The target was Viral A-type inclusion protein from Hymenobacteraceae, possibly a single domain of it.

Target sequence: MVGLCACLGCDRGNTVKVEKAPEKTRIDLLKDEVMAKHDSAMAKYGELYIERKRLSQQADSVPESNAALKEKYGESILALIKADDAMMQWMRSYQAPDSLSEDAALQYLQKEKQEIEVIQQQIKTSLAKAKALNLPKK

Starting nanobody (VHH), numbered sequentially along the chain: QVQLQESGGGLVQAGGSLRLSCVASGRISSSNVMVWFRQAPGKERKFVAAIFEVNIRDAESVKGRFTISRDNAKNTVHLQMNSLKPEDTAVYYCHSVDRDIYSSYWGKGTQVTVSS

Backbone model:
């Protein structure tokens, strides 16, 4: 919509112009949702490796006689590995559905949204679990 | 220990272009996940683009305008930024995840300012 800033009679009614952004389709909105979750997951991705390294180093200090603590470290490290693998696999396989029919693209994007939501939760949960494990400071 | 150094930031008018570089002090291979993030004042650090193996991922807000690329022989990652907008104003950070040795590194950042 082109507004007029000048009073009545402005031949070139260059006023404050309000340009409407192109209206997003349902496909565009769903692509944005999928990618927002991807972007959020990627923001935390490097933490998976920081925590994995810390836990691996700390696990070396757990006595063999403390099998329960060893198991907790192993479980947490495995959860980090699974979250990493899931994220990388998703990033290798996801493609924007630009060549699909509208119905097929919506169905695909809804499925991918659900998958990236699970991965985002895996990252969040594995990091929380890792951060809850620590050796006492001396 | 790998250090990352960004360069190429600066002040540019809207519609202009900049090319950011991130040079690593150690070897970077295709197994590294290389990422650009940006952080505007008072905001969280946001994902911009990533390159890993043969794959490239871009944030929707920069798709078609920014291009990430990698030169492994020079241990360098680039971010070509075209059609810049004031909303792109931020400190841009290079981030590396080495999946082989379980390490991740952050650069110190380079300022990009886009004027109206």
């Amino acid at each position: 919509m082109v507004g007029l800033c000048a009073c009545l009679g402005c031949d070139r009614g260059n006023t404050v112009k309000v340009e409407k952004a192109p209206e997003k389709t349902r496909i565009d909105l769903l692509k944005d949702e999928v990618m927002a979750k991807h972007d959020s997951a990627m923001a935390k991705y490097g933490e998976l490796y920081i925590e994995r390294k810390r836990l691996s180093q700390q696990a070396d200090s757990v006595p063999e006689s403390n099998a329960a603590l060893k198991e907790k470290y192993g479980e947490s490290i495995l959860a980090l590995i699974k979250a990493d693998d899931a994220m990388m696999q998703w990033m290798r396989s996801y493609q924007a559905p630009d060549s699909l029919s509208e119905d097929a693209a919506l169905q695909y994007l809804q499925k991918e949204k659900q998958e990236i939501e699970v991965i985002q939760q895996q990252i969040k949960t594995s990091l929380a679990k890792a951060k809850a494990l620590n050796l006492p400071k001396k | 220990q790998v250090q990352l150094q960004e360069s190429g930031g600066g002040l540019v008018q809207a519609g202009g272009s900049l090319r950011l570089s991130c040079v690593a002090s150690g070897r970077i291979s295709s197994s590294n996940v290389m990422v650009w993030f940006r952080q505007a004042p008072g905001k969280e650090r946001k994902f911009v683009a990533a390159i890993f193996e043969v794959n490239i991922r871009d944030a929707e807000s920069v798709k078609g305008r920014f291009t990430i690329s990698r030169d492994n022989a020079k241990n360098t990652v680039h971010l070509q930024m075209n059609s810049l907008k004031p909303e792109d104003t931020a400190v841009y950070y290079c981030h590396s995840v080495d999946r082989d040795i379980y390490s991740s590194y952050w650069g110190k950042g380079t300022q990009v300012t886009v004027s109206s």

All structures and outcomes below were computed rather than measured, and real binding may differ.

## Trial 1

The binder received Val35→Tyr in CDR1 and Asp98→Leu in CDR3, whose original residues only grazed target Met42 and Tyr49, respectively. The variant was a poorer predicted binder than the starting design, which remained the current lead. Tyr35 packed against Met42, but Leu98 stayed peripheral and binder Val33 lost contact with target Tyr45. The added bulk may have disturbed neighbouring packing.

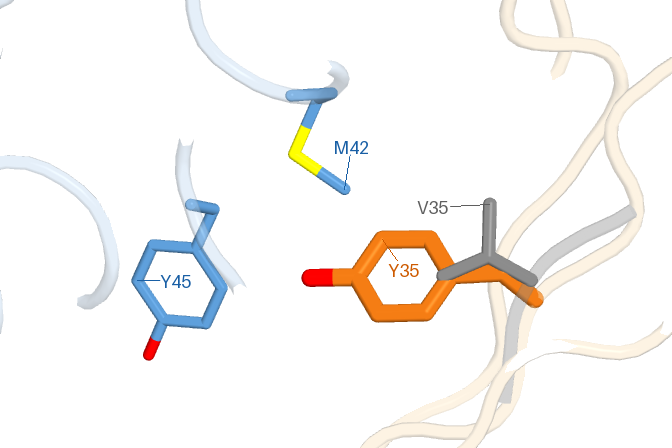
Binder Val35→Tyr near target Met42 and Tyr45, with the old side chain gray, the new one orange and target residues blue. Throughout, dashed lines are the polar contacts of just the one model drawn; a bond that most other predictions lack is treated as absent in the text.

## Trial 2

In CDR2, Phe52→Leu replaced a ring resting on target Met88 and Met91, and Glu53→Asp shortened a side chain salt-bridged to target Arg92. The modelled interaction got weaker, and neither mutation was kept. Leu52 touched Met88 and Arg92 but not Met91, while Asp53 had no stable partner. Both side chains probably lacked reach, and a new salt bridge from binder Arg99 to target Asp85 did not compensate.

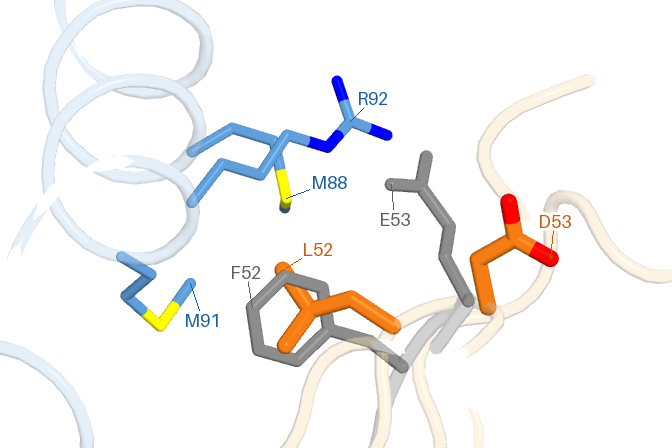
Binder Phe52→Leu and Glu53→Asp beside target Met88, Met91 and Arg92.

## Trial 3

Phe52→Tyr added a hydroxyl to the binder ring on target Met88 and Met91, while Ser103→Tyr replaced a CDR3 residue hydrogen-bonded to target Lys53. This pair underperformed in silico and was discarded. Tyr52 kept both methionine contacts and hydrogen-bonded to the Met91 backbone, whereas Tyr103 merely packed against Lys53. Binder His95 gained target Gly46 and binder Arg99 gained target Asp85, but binder Glu60 left target Met35. These mixed changes did not single out a cause.

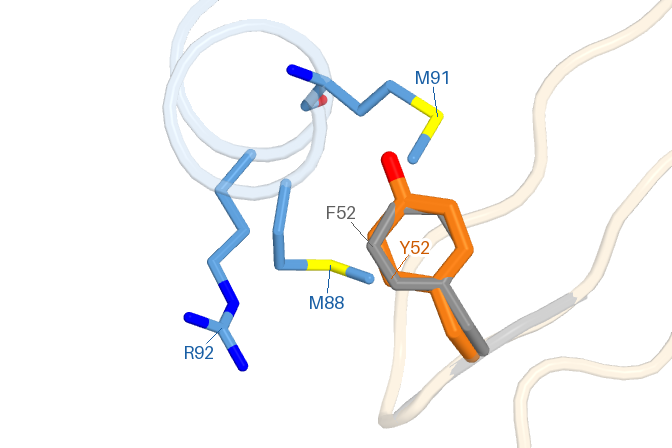
Binder Phe52→Tyr beside target Met88, Met91 and Arg92.

## Trial 4

Phe52→Gly removed the binder side chain covering target Met88 and Met91, and Ser104→Asp altered a CDR3 residue lying against target Gly46 and Ile50. Together they were predicted to impair binding severely and were dropped. The complex could not be placed reliably, so no new contacts were assigned. Losing aromatic packing and pressing a charge against a nonpolar surface were both plausible causes.

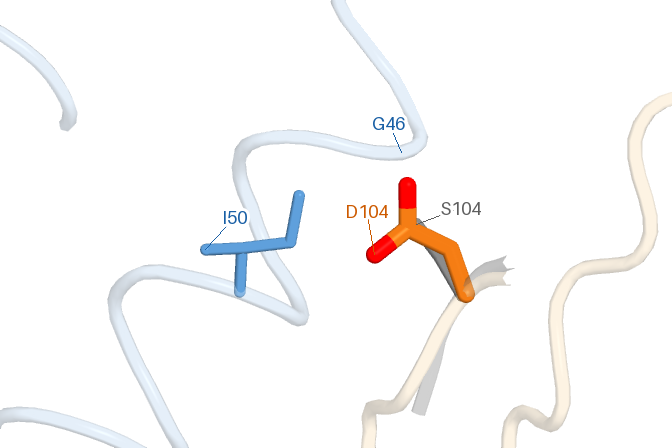
Binder Ser104→Asp near target Gly46 and Ile50, with the variant overlaid on the earlier design's pose.

## Trial 5

In CDR3, Val97→Ile enlarged a residue touching target Tyr45 and Tyr49, and Ser104→Val replaced the serine against target Gly46 and Ile50. The modelled interaction got much stronger, and this variant became the current lead. Ile97 kept both tyrosines and also reached Gly46, while Val104 retained the serine's partners. Binder Val33 lost its packing on target Tyr45 and Met88. Glycine leaves a helix surface open, and the branched nonpolar side chains probably covered it more snugly, although their contributions were not separated.

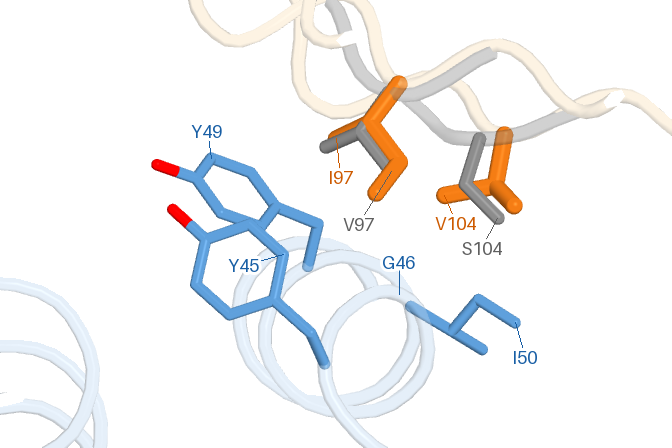
Binder Val97→Ile and Ser104→Val against target Tyr45, Gly46, Tyr49 and Ile50.

## Trial 6

Ile97→Val shortened the binder residue spanning target Tyr45, Gly46 and Tyr49, and Ile101→Tyr changed a CDR3 residue that brushed target Lys53. The result was a poorer predicted binder, so the current lead stood. Val97 no longer reached Gly46, Tyr101 found no lasting partner, and binder Ser103 lost its hydrogen bond to Lys53. These losses may have outweighed new packing of binder Val33, Phe52 and Val104 on target Tyr45, Arg92 and Tyr49, respectively.

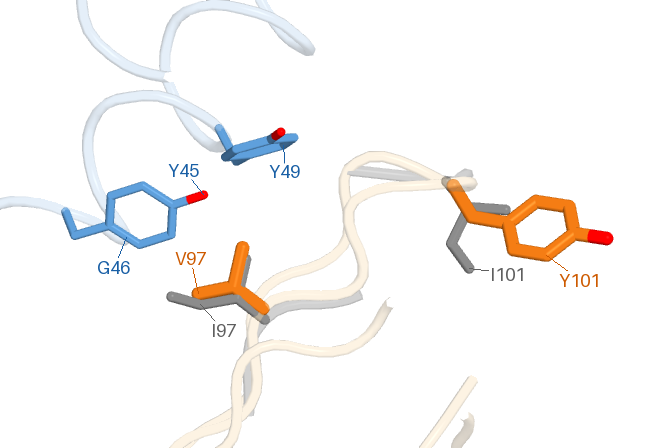
Binder Ile97→Val and Ile101→Tyr, shown with target Tyr45, Gly46 and Tyr49.

## Trial 7

Asn32→Asp changed a CDR1 residue with no consistent target contact, and Arg57→Gln replaced a CDR2 residue hydrogen-bonded to the backbone of target Met91 and Tyr94. Predicted binding was essentially unchanged, and the pair was not adopted. Asp32 remained unengaged, while Gln57 kept the Met91 bond, lost the Tyr94 bond and packed on target His38. Binder Phe52 gained target Arg92, and binder Arg99 lost its salt bridge to target Asp84. Position 57 apparently did not require a positive charge.

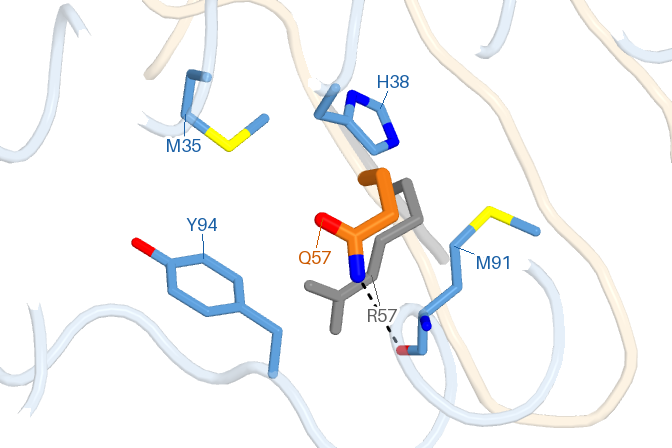
Binder Arg57→Gln among target Met35, His38, Met91 and Tyr94.

## Trial 8

Ala50→Thr enlarged a CDR2 residue in marginal contact with target Met42, and Ile97→Arg introduced a charge where the binder met target Tyr45, Gly46 and Tyr49. The variant underperformed badly in silico and was rejected. The binder shifted position: Thr50 met target Met91, and Arg97 formed a salt bridge with target Asp84, packed on Met88 and made a backbone hydrogen bond to Arg92. Binder Val33 and Phe37 found new partners, but Phe37 left target Ala43 and binder Phe52 left Met88 and Met91. Arginine probably fitted the isoleucine's site poorly, though threonine may have contributed.

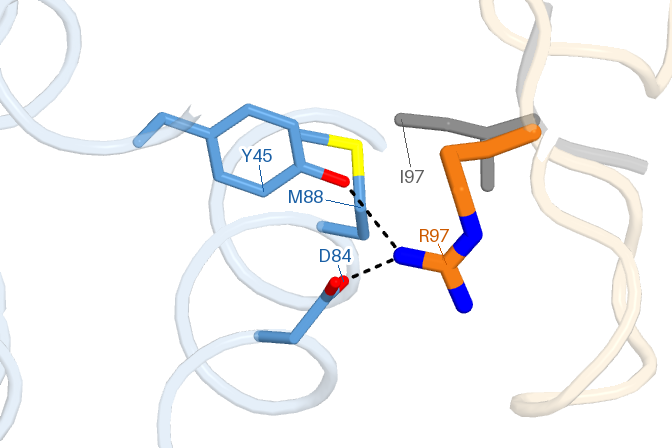
Binder Ile97→Arg with target Tyr45, Asp84 and Met88, the old binder overlaid on the new pose.

## Trial 9

Ile97→Val again trimmed the binder residue on target Tyr45, Gly46 and Tyr49. It accompanied Tyr102→Gly, which removed a CDR3 ring that packed on target Tyr49, Arg52 and Lys53 and hydrogen-bonded to Arg52. The modelled interaction was about as strong as before, and the current lead was retained. Val97 lost Gly46, Gly102 only skimmed Tyr49 and Lys53, and binder Ser103 lost its bond to Lys53. Binder Val33, Phe52 and Arg99 gained target Tyr45, Arg92 and Asp85, respectively. The contacts did not readily explain this tolerance, which suggested that neither Tyr102 nor isoleucine at 97 was indispensable.

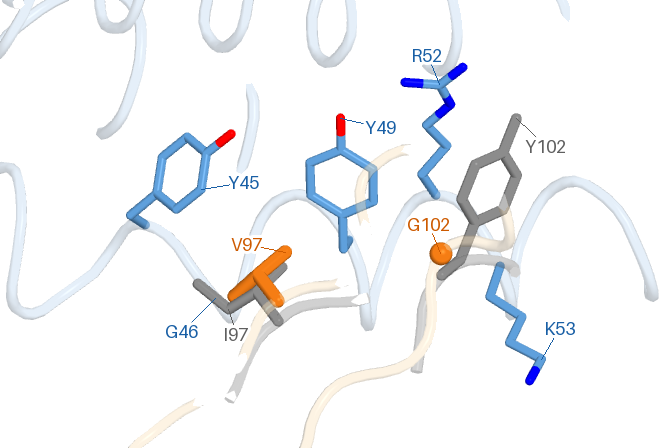
Binder Ile97→Val and Tyr102→Gly beside target Tyr45, Gly46, Tyr49, Arg52 and Lys53.

## Trial 10

In CDR2, Asn55→Tyr replaced a residue at the fringe of target Arg92, and Arg57→Gln again changed the hydrogen-bond donor to the backbone of target Met91 and Tyr94. The pair was predicted to improve binding and was carried forward in the current lead. Tyr55 and binder Phe52 both now packed on Arg92, while Gln57 preserved the backbone bonds and lay against Met91. Aromatic rings pair well with arginine's flat, charged end, which may explain the gain, although Tyr55 was not tested alone.

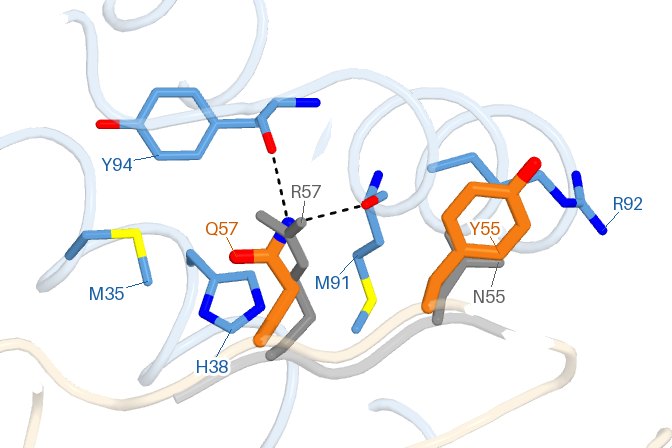
Binder Arg57→Gln and Asn55→Tyr near target Met35, His38, Met91, Arg92 and Tyr94.

## Trial 11

Glu53→Leu removed the binder's salt bridge to target Arg92. Arg99→Ala truncated a CDR3 side chain that hydrogen-bonded to target Tyr45 and Tyr49, packed on Tyr49 and Met88, and paired with Asp84, albeit near the like-charged Arg92. This was a far poorer predicted binder and was discarded. No dependable binding arrangement emerged. At least one of these charged residues probably anchored the complex.

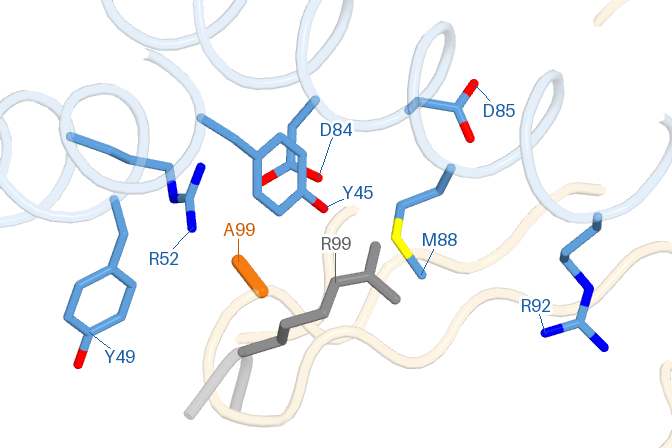
Binder Arg99→Ala amid target Tyr45, Tyr49, Arg52, Asp84, Asp85, Met88 and Arg92.

## Trial 12

Phe52→Leu replaced the binder ring now contacting target Met88, Met91 and Arg92, and Ile101→Tyr altered the residue grazing target Lys53. The modelled interaction got much weaker, leaving the current lead in place. Leu52 again missed Met91, Tyr101 made no persistent contact, and binder Ser103 lost its bond to Lys53, although binder Gln57 gained target His38. Leucine probably covered the methionines less well than a ring, but both mutations had appeared in earlier setbacks and either could have been responsible.

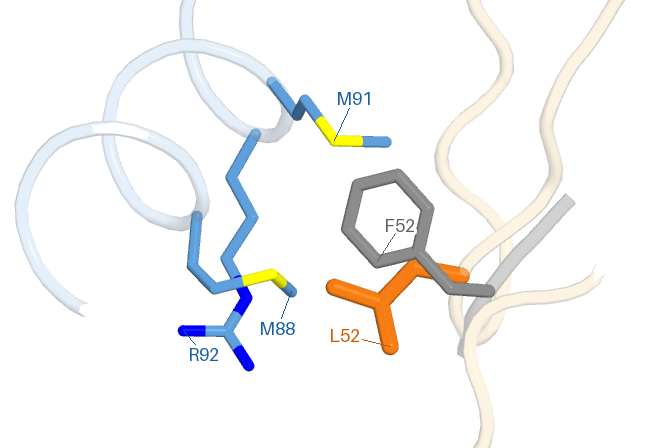
Binder Phe52→Leu beside target Met88, Met91 and Arg92.

## Trial 13

Val33→Leu lengthened a CDR1 residue in light contact with target Met42, Tyr45 and Met88, and Tyr55→Gln replaced the binder ring on target Arg92. These mutations were predicted to impair binding substantially and were not kept. Leu33 packed on Tyr45, Gln55 still touched Arg92, and binder Val35 gained Met42. However, binder Gln57 and Ser103 lost their hydrogen bonds to target Tyr94 and Lys53, respectively. The larger leucine may have nudged the binder out of register.

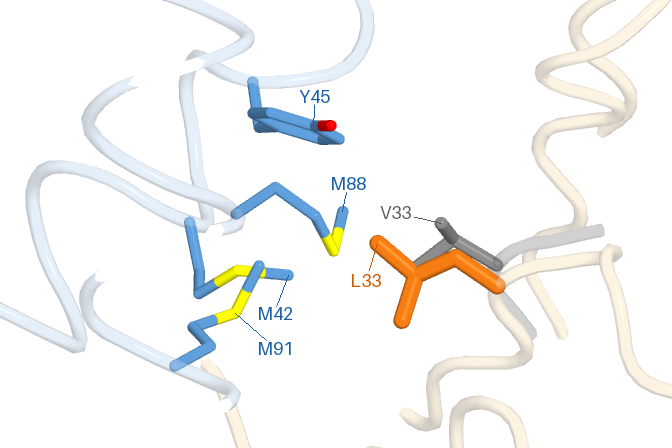
Binder Val33→Leu near target Met42, Tyr45, Met88 and Met91.

## Trial 14

Ile97→Val shortened the binder residue on target Tyr45, Gly46 and Tyr49, while Val104→Pro changed the one on target Gly46 and Ile50. The variant underperformed by a wide margin in silico and was set aside. Pro104 packed on Tyr49 and Ile50, and neither new residue reached Gly46. Binder Ser103 and Glu60 lost target Lys53 and Met35, respectively, while binder Arg99 gained target Asp85. Because Val97 had been tolerated in trial 9, proline was the likelier cause, perhaps by constraining the CDR3 backbone.

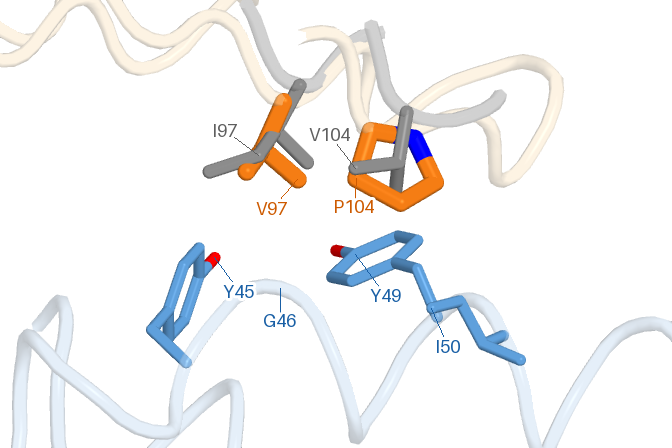
Binder Ile97→Val and Val104→Pro against target Tyr45, Gly46, Tyr49 and Ile50.

## Trial 15

Tyr55→Asn removed the binder ring on target Arg92, and Gln57→Lys replaced the residue that packed on target Met91 and bonded to the Met91 and Tyr94 backbone. The variant performed comparably in silico, so the current lead was unchanged. Asn55 only brushed Met91 and Arg92, and binder Phe52 lost Arg92. Lys57 kept the glutamine's contacts and added packing on target His38, possibly offsetting those losses. Tyr55 therefore appeared not to be essential.

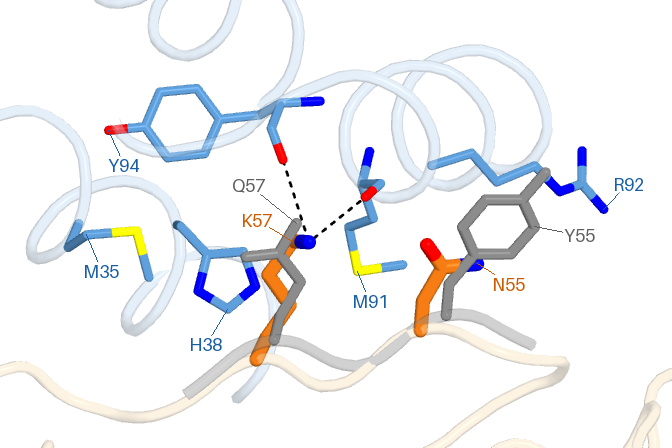
Binder Gln57→Lys and Tyr55→Asn near target Met35, His38, Met91, Arg92 and Tyr94.

## Final design and target preferences

The best design came from trial 10 and carried Asn55→Tyr, Arg57→Gln, Val97→Ile and Ser104→Val. It was a far better predicted binder than the starting nanobody, with a confidently modelled interface.

Final sequence: QVQLQESGGGLVQAGGSLRLSCVASGRISSSNVMVWFRQAPGKERKFVAAIFEVYIQDAESVKGRFTISRDNAKNTVHLQMNSLKPEDTAVYYCHSIDRDIYSVYWGKGTQVTVSS

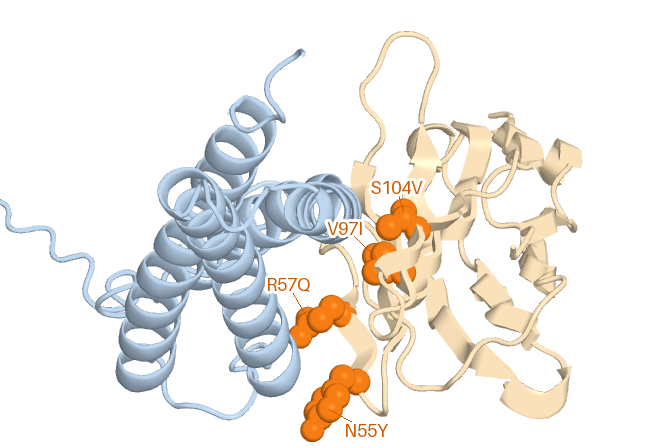
The final complex, with the target pale blue, the binder pale orange and side chains differing from the start as orange spheres.

The predictions favored branched nonpolar side chains at binder positions 97 and 104, covering target Tyr45, Gly46, Tyr49 and Ile50, and phenylalanine at 52 over target Met88 and Met91. They also favored retaining binder Glu53 opposite target Arg92, and binder Arg99 opposite target Asp84, Tyr45 and Tyr49. Binder position 57 accepted several long hydrogen-bond donors directed at the backbone of target Met91 and Tyr94. Tyrosine at 55 suited target Arg92, but like binder Tyr102 it could be lost in some combinations. Framework Phe37 and Phe47, never mutated, covered the target's His38, Asp39, Met42 and Ala43.

The predictions disfavored variants with smaller residues at binder position 52, arginine at 97, aspartate or proline at 104, or added bulk at 33, 35, 50, 101 or 103. Since every trial paired mutations, these preferences were inferred from combinations rather than established position by position.